Engineer: The target is a DinB family protein from Acidobacteriota.

Target sequence: MNFEHVADVYAANAAARTRLVITVSELSGEQADLPTENGKWTVSGIVEHLAKVGDGMSRICYKLLSKAEEEGKTSDGTINLSANFIDGVKKLATEKQRLEAPEVVQPGGSQSIEESLENLKNVANQLDAMRPLFETVDGSELRFPHPYFGPMSAQDWLVLLGLHETRHTDQIERILGTTK

Starting minibinder: MTLAEEAVELYLELVEKFLSDPKKDPDDVNIDDFAREFAKKHGLDESEEYIEEQIEILKKAFKEAFI

The two are predicted to dock like this:
């Protein structure tokens, strides 16, 4: 994850979103109900999770940038990710996702993939609306804690959003590729 | 509900508290607050001696939630 400017992160996140949409938008109901490897989620559940978490991440970004704007520090749109976040991402890449299959379970009654994709479109619209803040405000000093990565700046949260969607899209593709 | 699921739900509730309060400064939010609320909800020890154990539970839960 070598990003130089805010535009590069937005382009990467747009590409990740396009891949997710292509992967899930034409699935049958039977495919949407396919279980994850540990049986705790379905494909539709994964997409709903992405929508819920993406909404939270975008709102964290906005609040952090809004407060940083009040402090008056400016940016030229250069990406400077926090060392703790970079280190945490490297650790996850080396540990692989199979280290622990935690029993996180979403309750039944999940949203349809179509509803979840509509919510994700709203997340993208929110992020597009705040892009001028990412490009002009230096938010590096204001951080909100992530239990695994530690304190994260708005840029860290923005990058994590795309990585999170990519990881779950990979998971969905494995599920679809192992069944049919 | 598993312990990991409850930890994720608690964190999301704390995020909503942060987001909904215009006076809340991000500098005033710390992981110890999440751990104390988690311990209180489950009748666990809230003392400084056990706070690091609660933080480790949250870390494990969040590896799954963001994988």
């Amino acid at each position: 994850m070598n990003f130089e400017h805010v535009a590069d992160v937005y382009a990467a996140n747009a590409a990740a979103r396009t891949r997710l949409v292509i992967t899930v938008s034409e699935l049958s109901g039977e495919q949407a109900d396919l279980p994850t490897e540990n049986g705790k989620w379905t494909v539709s559940g994964i997409v709903e999770h992405l929508a819920k978490v993406g909404d939270g991440m975008s709102r964290i970004c906005y609040k952090l940038l809004s407060k940083a704007e009040e402090e008056g520090k400016t940016s030229d749109g250069t990406i400077n990710l926090s060392a703790n976040f970079i280190d945490g991402v490297k650790k996850l890449a080396t540990e692989k996702q199979r280290l622990e299959a935690p029993e996180v379970v979403q309750p039944g009654g999940s949203q349809s993939i179509e509803e979840s994709l509509e919510n994700l479109k709203n997340v993208a619209n929110q992020l597009d609306a705040m892009r001028p803040l990412f490009e002009t405000v230096d938010g590096s000093e204001l951080r909100f804690p992530h239990p695994y990565f530690g304190p994260m700046s708005a840029q860290d949260w923005l990058v994590l959003l795309g990585l999170h969607e990519t990881r779950h899209t990979d998971q969905i593709e494995r599920i679809l590729g192992t069944t049919k | 509900m598993t312990l990991a699921e409850e930890a994720v739900e608690l964190y999301l509730e704390l995020v909503e508290k942060f987001l909904s309060d215009p006076k809340k400064d991000p500098d005033d939010v710390n992981i110890d607050d999440f751990a104390r609320e988690f311990a209180k909800k489950h009748g666990l020890d809230e003392s400084e001696e056990y706070i690091e154990e609660q933080i480790e539970i949250l870390k494990k839960a969040f590896k799954e939630a963001f994988i």

Analyst: Every structure and effect here is predicted, and none rests on measured binding.

Engineer: What would you expect the binder substitutions Asp25 to Leu and Leu58 to Tyr to do to binding?

Analyst: Probably weaken it. Asp25 only grazes target Lys67, and Leu58 target Pro147. The variant has no reliable pose, so the cause is unclear, and the starting design remains the current lead.

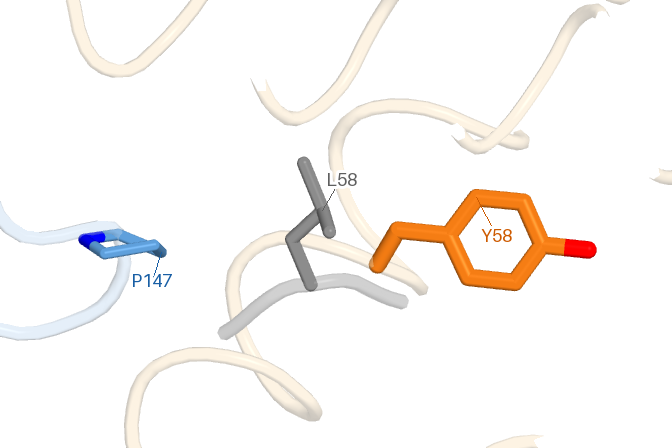
Leu58 to Tyr near target Pro147, with old side chains gray, new ones orange and target residues blue. Throughout, dashed lines are the polar contacts of just the one model drawn; the discussion ignores those that don't recur across predictions.

Engineer: Should I expect Phe18 to Val with Glu64 to Val to leave binding intact?

Analyst: No, the prediction is far worse. Phe18 rests against target Lys63 and Phe144, and Glu64 against target Pro102. The shorter valines may not reach those surfaces, but no dependable pose emerges to check.

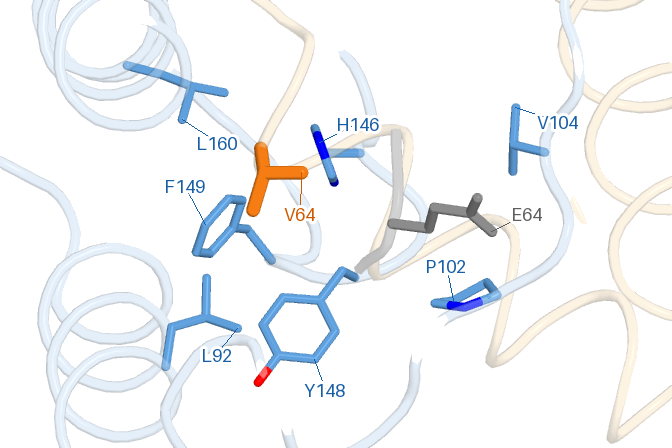
Glu64 to Val, with target Pro102 and Val104.

Engineer: Are Pro26 to Ala and Ile67 to Val likely to strengthen binding?

Analyst: Yes, by a large predicted margin, making this the current lead. Ile67 only brushes target His164 and Arg167, whereas Val67 packs against target Leu92 and Arg167, perhaps because it fits more easily. Ala26 loosens proline's contact with target Leu64 and loses Lys67. Neither substitution can take sole credit.

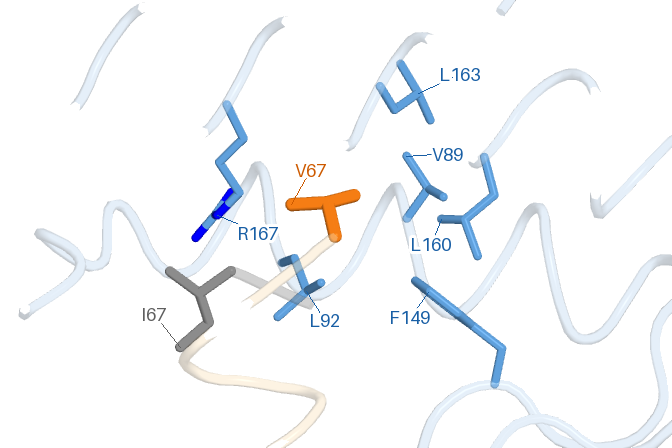
Ile67 to Val, with target Leu92, Phe149 and Arg167.

Engineer: Is Glu5 to Asp with Leu58 to Val an upgrade or a downgrade?

Analyst: A large predicted downgrade, with no trustworthy pose. In the current lead, Glu5 has no steady contact, while Leu58 leans on target Pro147. Both replacements are shorter and less favorable to helices, which may matter.

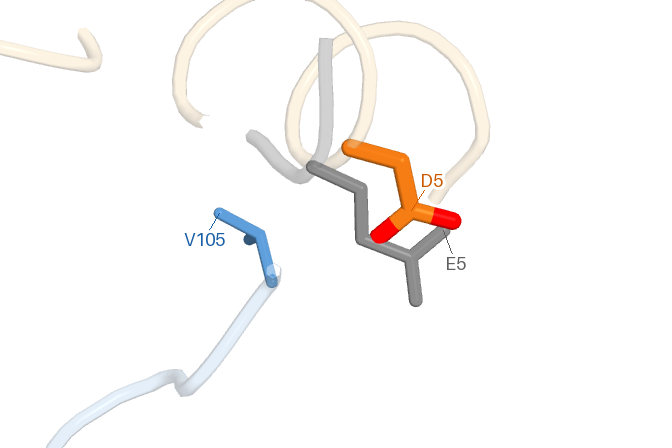
Glu5 to Asp near target Val105.

Engineer: Would you label Asp21 to Asn with Lys60 to Glu a gain, a loss or neutral?

Analyst: A predicted loss. Residue 21 keeps its backbone hydrogen bond to target Lys63, and Glu60 just reaches target Leu99. The binder's tail gains contacts, but Val29, Ile31 and Leu58 lose packing on target Phe144, Pro145 and Pro147 respectively, which may be the cost.

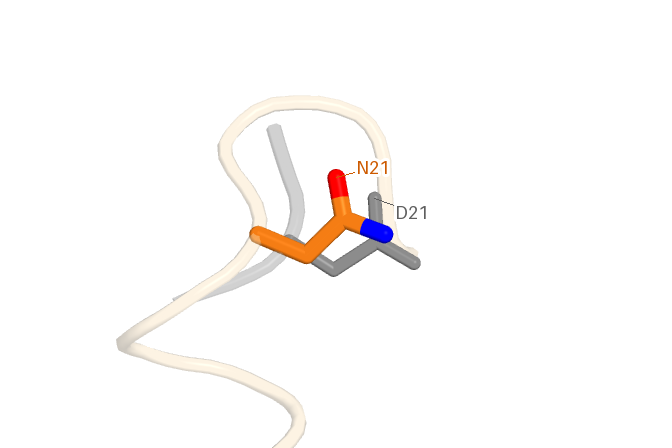
Asp21 to Asn, with no target residue close enough to draw.

Engineer: Would Asp21 to Glu alone help or hurt?

Analyst: Hurt, according to the prediction. The charge and the backbone hydrogen bond to target Lys63 both survive, so the contacts don't explain it.

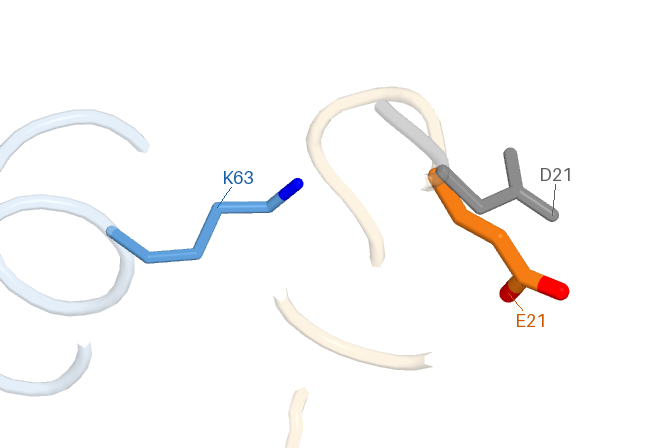
Asp21 to Glu beside target Lys63.

Engineer: What do you expect from Glu16 to Gln, Phe18 to His, Lys24 to Ile and Phe66 to Tyr?

Analyst: Probably much weaker binding, and the pose is uncertain. Glu16 and Lys24 only skim target Arg59 and Lys63, while Phe66 packs against target Met57 and His164. A polar histidine may poorly replace Phe18 against target Phe144, though any of the substitutions could contribute.

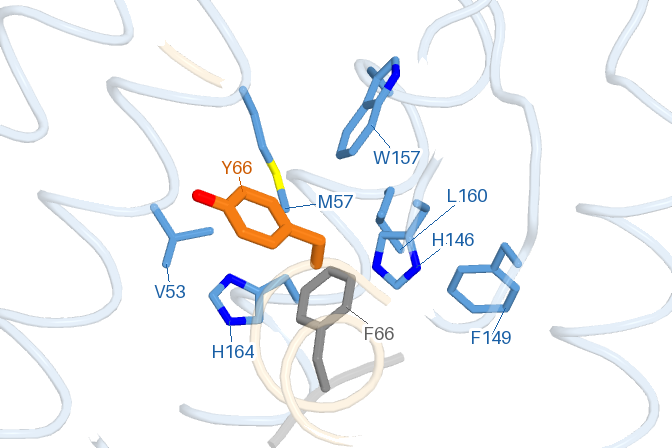
Phe66 to Tyr, with target Val53, Met57 and His164.

Engineer: Do Glu5 to Tyr, Tyr11 to Ile, Asp27 to Glu and Phe66 to Leu leave binding intact?

Analyst: They are predicted to make it far worse, leaving no reliable pose. Glu5 and Asp27 touch little, but Tyr11 packs against target Phe144 and Pro147 and hydrogen-bonds to the Pro145 backbone. Isoleucine lacks both its ring and its hydroxyl, and Leu66 removes another interface ring.

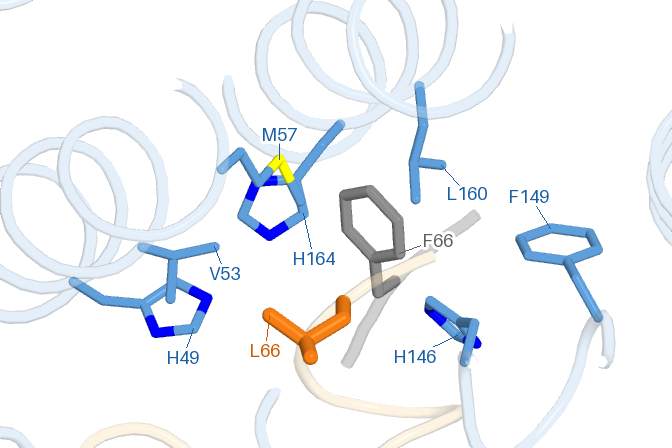
Phe66 to Leu, with target Met57, His146 and His164.

Engineer: Are Asp25 to Glu, Lys60 to Glu, Lys63 to Arg and Phe66 to Tyr likely to strengthen binding?

Analyst: Yes, likely, and this becomes the current lead. The longer Glu25 forms a new salt bridge with target Lys67, a plausible contributor. Binder Arg63 keeps lysine's packing on target Leu92 and Tyr148 and its salt bridge to Glu95, though it approaches the like-charged Arg98. Glu60 makes no steady contact, and Tyr66 touches the target more lightly than phenylalanine.

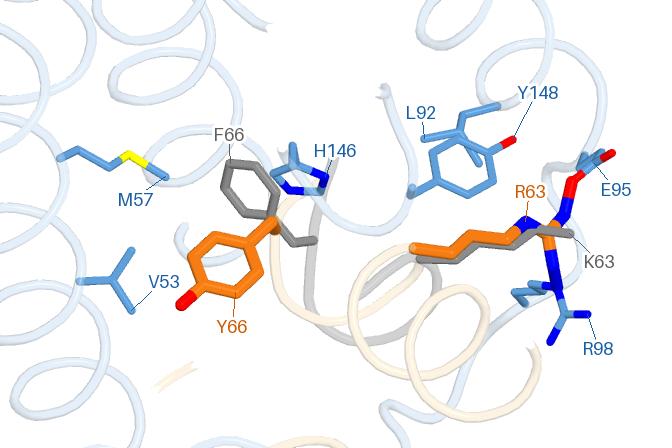
Phe66 to Tyr and Lys63 to Arg, with target Glu95, Arg98, His146 and Tyr148.

Engineer: Upgrade or downgrade: Tyr11 to Val with Ile31 to Thr?

Analyst: A steep downgrade in the prediction, without a credible pose. Valine cannot reproduce Tyr11's ring packing or hydrogen bond, and threonine puts a polar group where Ile31 meets target Pro145. Both plausibly loosen the hold on that target loop.

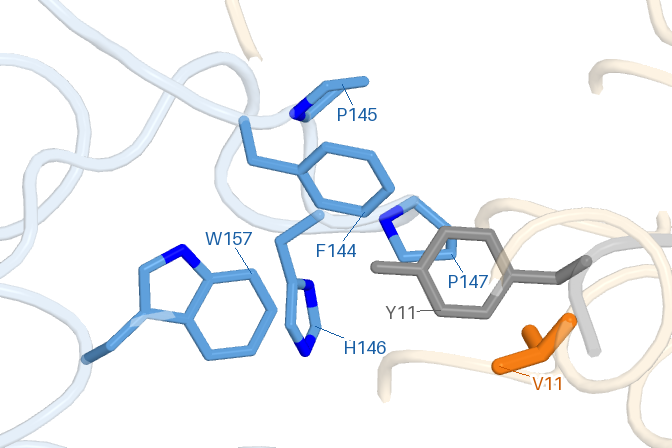
Tyr11 to Val, with target Phe144, Pro145 and Pro147.

Engineer: Is Ala61 to Ile a gain, a loss or neutral?

Analyst: A predicted gain, and it becomes the current lead. Alanine hardly reaches target Pro102 and Val104, while isoleucine packs against Pro102, apparently filling a nonpolar gap. Binder Leu14 and Phe18 also gain packing on target Phe144 and Leu64 respectively, although Lys24 loses a backbone hydrogen bond.

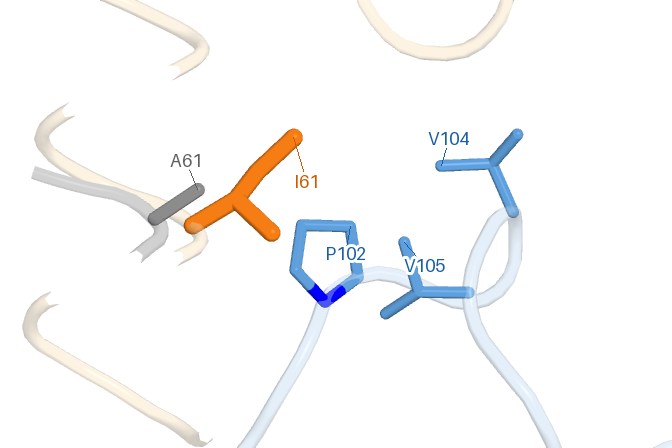
Ala61 to Ile, with target Pro102, Val104 and Val105.

Engineer: Would Phe62 to Arg with Val67 to Thr help or hurt?

Analyst: Hurt badly, the prediction says, and no pose is convincing. Phe62 lies against target His146 and Pro147, and Val67 against target Leu92, Tyr148 and Phe149. Charged or polar replacements probably suit these largely nonpolar surfaces poorly.

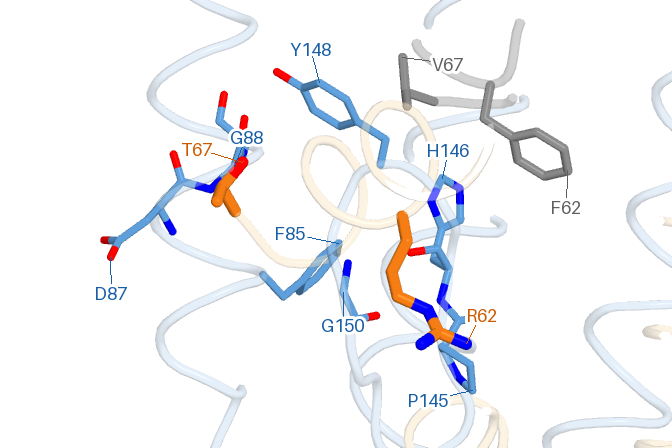
Val67 to Thr and Phe62 to Arg, with target Val89, His146 and Tyr148.

Engineer: What should Val15 to Glu, Lys24 to Val and Ala26 to Pro do to binding?

Analyst: Probably strengthen it, and the current lead takes all three. Residue 15 moves from target Phe144 to Ile60. Residue 24 trades packing on target Glu70 for a backbone hydrogen bond to Lys63. The restored Pro26 adds target Leu64 to its Leu142 contact and may stiffen the binder's loop. Their separate shares are unknown.

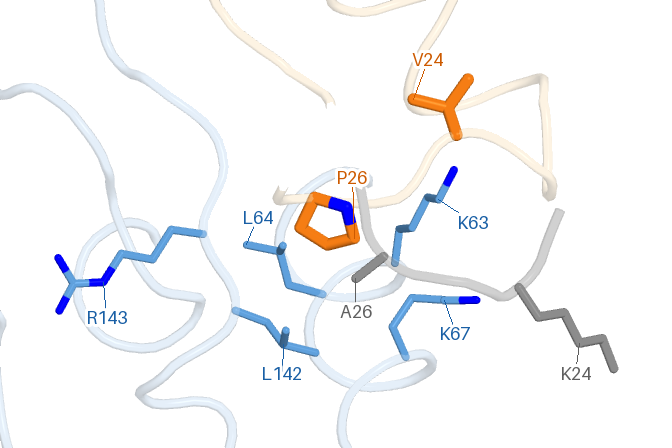
Ala26 to Pro and Lys24 to Val, with target Lys63, Leu64 and Leu142.

Engineer: Should binding stay intact with Phe18 to Gln, Leu19 to Asp, Pro22 to Ser and Val67 to Glu?

Analyst: No, expect it to be far worse, with no dependable pose. Pro22 is peripheral, but Phe18 covers target Leu64 and Phe144, Leu19 target Arg59 and Ile60, and Val67 target Leu92 and Phe149. Making them all polar likely sacrifices that packing.

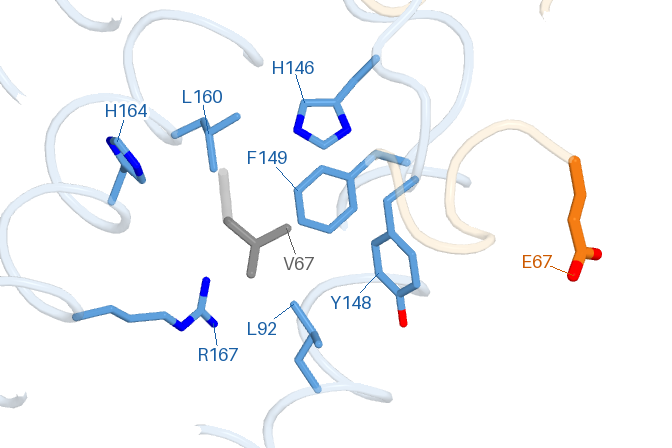
Val67 to Glu, with target Leu92, Phe149 and Arg167.

Engineer: Are Glu5 to Trp, Glu16 to Asp and Ile31 to Leu likely to strengthen binding?

Analyst: No, they probably weaken it greatly. Trp5 merely swaps a glancing contact with target Val105 for one with Val104. Asp16 loses the salt bridge to target Arg59, presumably being too short, and Leu31 keeps target Pro147 but loses Pro145.

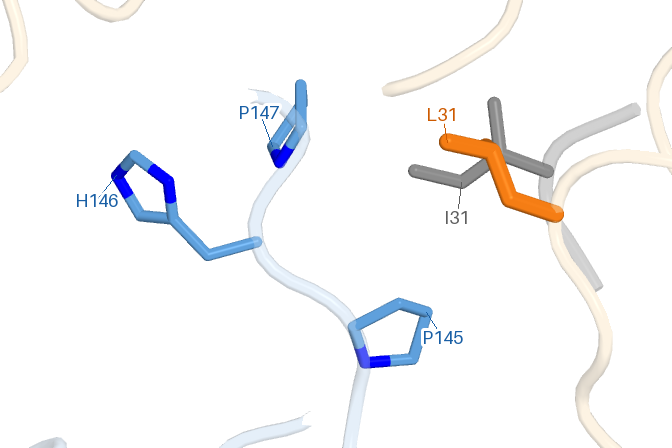
Ile31 to Leu, with target Pro145, His146 and Pro147.

Engineer: Is Asp21 to Asn with Ile57 to Val an upgrade or a downgrade?

Analyst: Neither; it is predicted to be a sideways move, so the current lead stays. Asn21 keeps the backbone hydrogen bond to target Lys63, and residue 57 has no steady contact either way. Binder Glu64 gains a backbone hydrogen bond to target Arg167, without evident benefit.

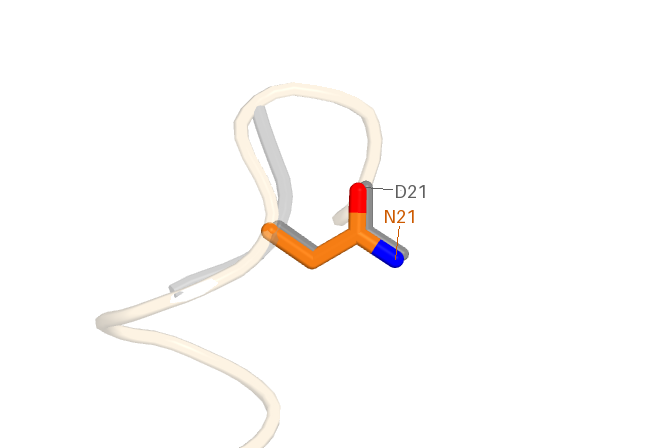
Asp21 to Asn, with no target residue within drawing range.

Engineer: How would you label Tyr11 to His, Leu14 to Ile and Phe18 to Tyr?

Analyst: A large predicted loss. His11 only grazes target Pro147, giving up Phe144 and the hydrogen bond to Pro145. Residue 14 still just brushes target Phe144, and Tyr18 loses target Leu64. Binder Glu16's salt bridge also goes. An aromatic ring alone may not suffice here.

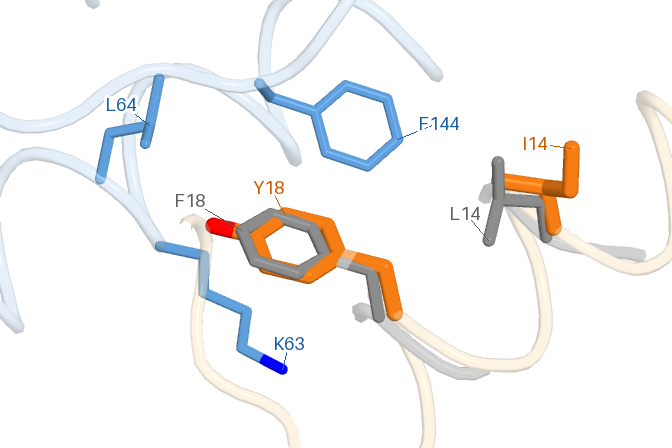
Phe18 to Tyr and Leu14 to Ile, with target Lys63, Leu64 and Phe144.

Engineer: Would Ala65 to Glu help or hurt?

Analyst: Neither, really, in the prediction. The hydrogen bonds to target His49, His164 and His168 use the binder's backbone and persist. Glu65 adds packing on target Trp41, and binder Glu60 a salt bridge to target Arg98, but the current lead stays.

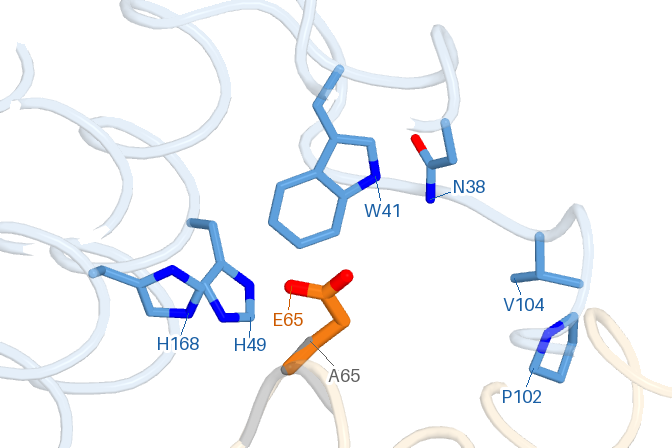
Ala65 to Glu, with target Trp41, His49 and His168.

Engineer: Which design is best overall?

Analyst: The current lead, predicted to bind far better than the start, with a confident interface. It carries Val15 to Glu, Lys24 to Val, Asp25 to Glu, Lys60 to Glu, Ala61 to Ile, Lys63 to Arg, Phe66 to Tyr and Ile67 to Val.

Final sequence: MTLAEEAVELYLELEEKFLSDPKVEPDDVNIDDFAREFAKKHGLDESEEYIEEQIEILKEIFREAYV

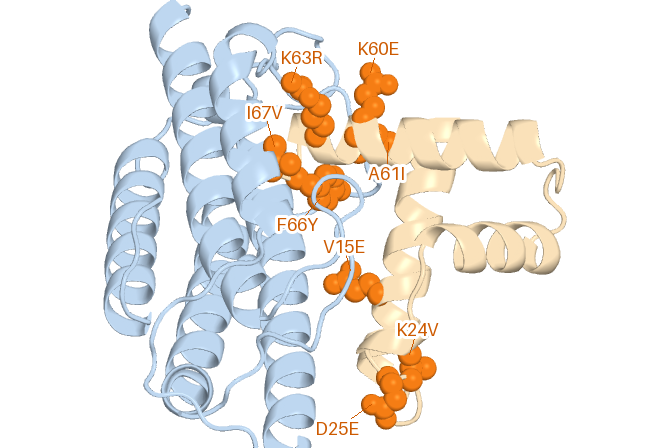
The final complex, target pale blue and binder pale orange, with side chains that differ from the start as orange spheres.

Engineer: What does this target want from a binder?

Analyst: The predictions favor nonpolar cover for the target loop from Phe144 to Phe149, supplied by binder Tyr11, Phe18, Val29, Ile31, Leu58, Phe62 and Val67, with Tyr11 also hydrogen-bonding to its backbone. Binder Leu19 and Pro26 cover target Ile60 and Leu64. Isoleucine beats alanine at binder position 61, near target Pro102 and Val104, the only gain traced to a single substitution.

They also favor long charged side chains: binder Glu16, Glu25 and Arg63 pair with target Arg59, Lys67 and Glu95. Binder position 65 meets the target's histidines through its backbone and accepts alanine or glutamate, while position 21 does better with aspartate than glutamate.

Avoid shrinking or adding polarity at binder positions 11 and 18, making 31, 62 or 67 polar, or shortening Glu16. Those warnings come from combined substitutions, so each position's share remains an inference.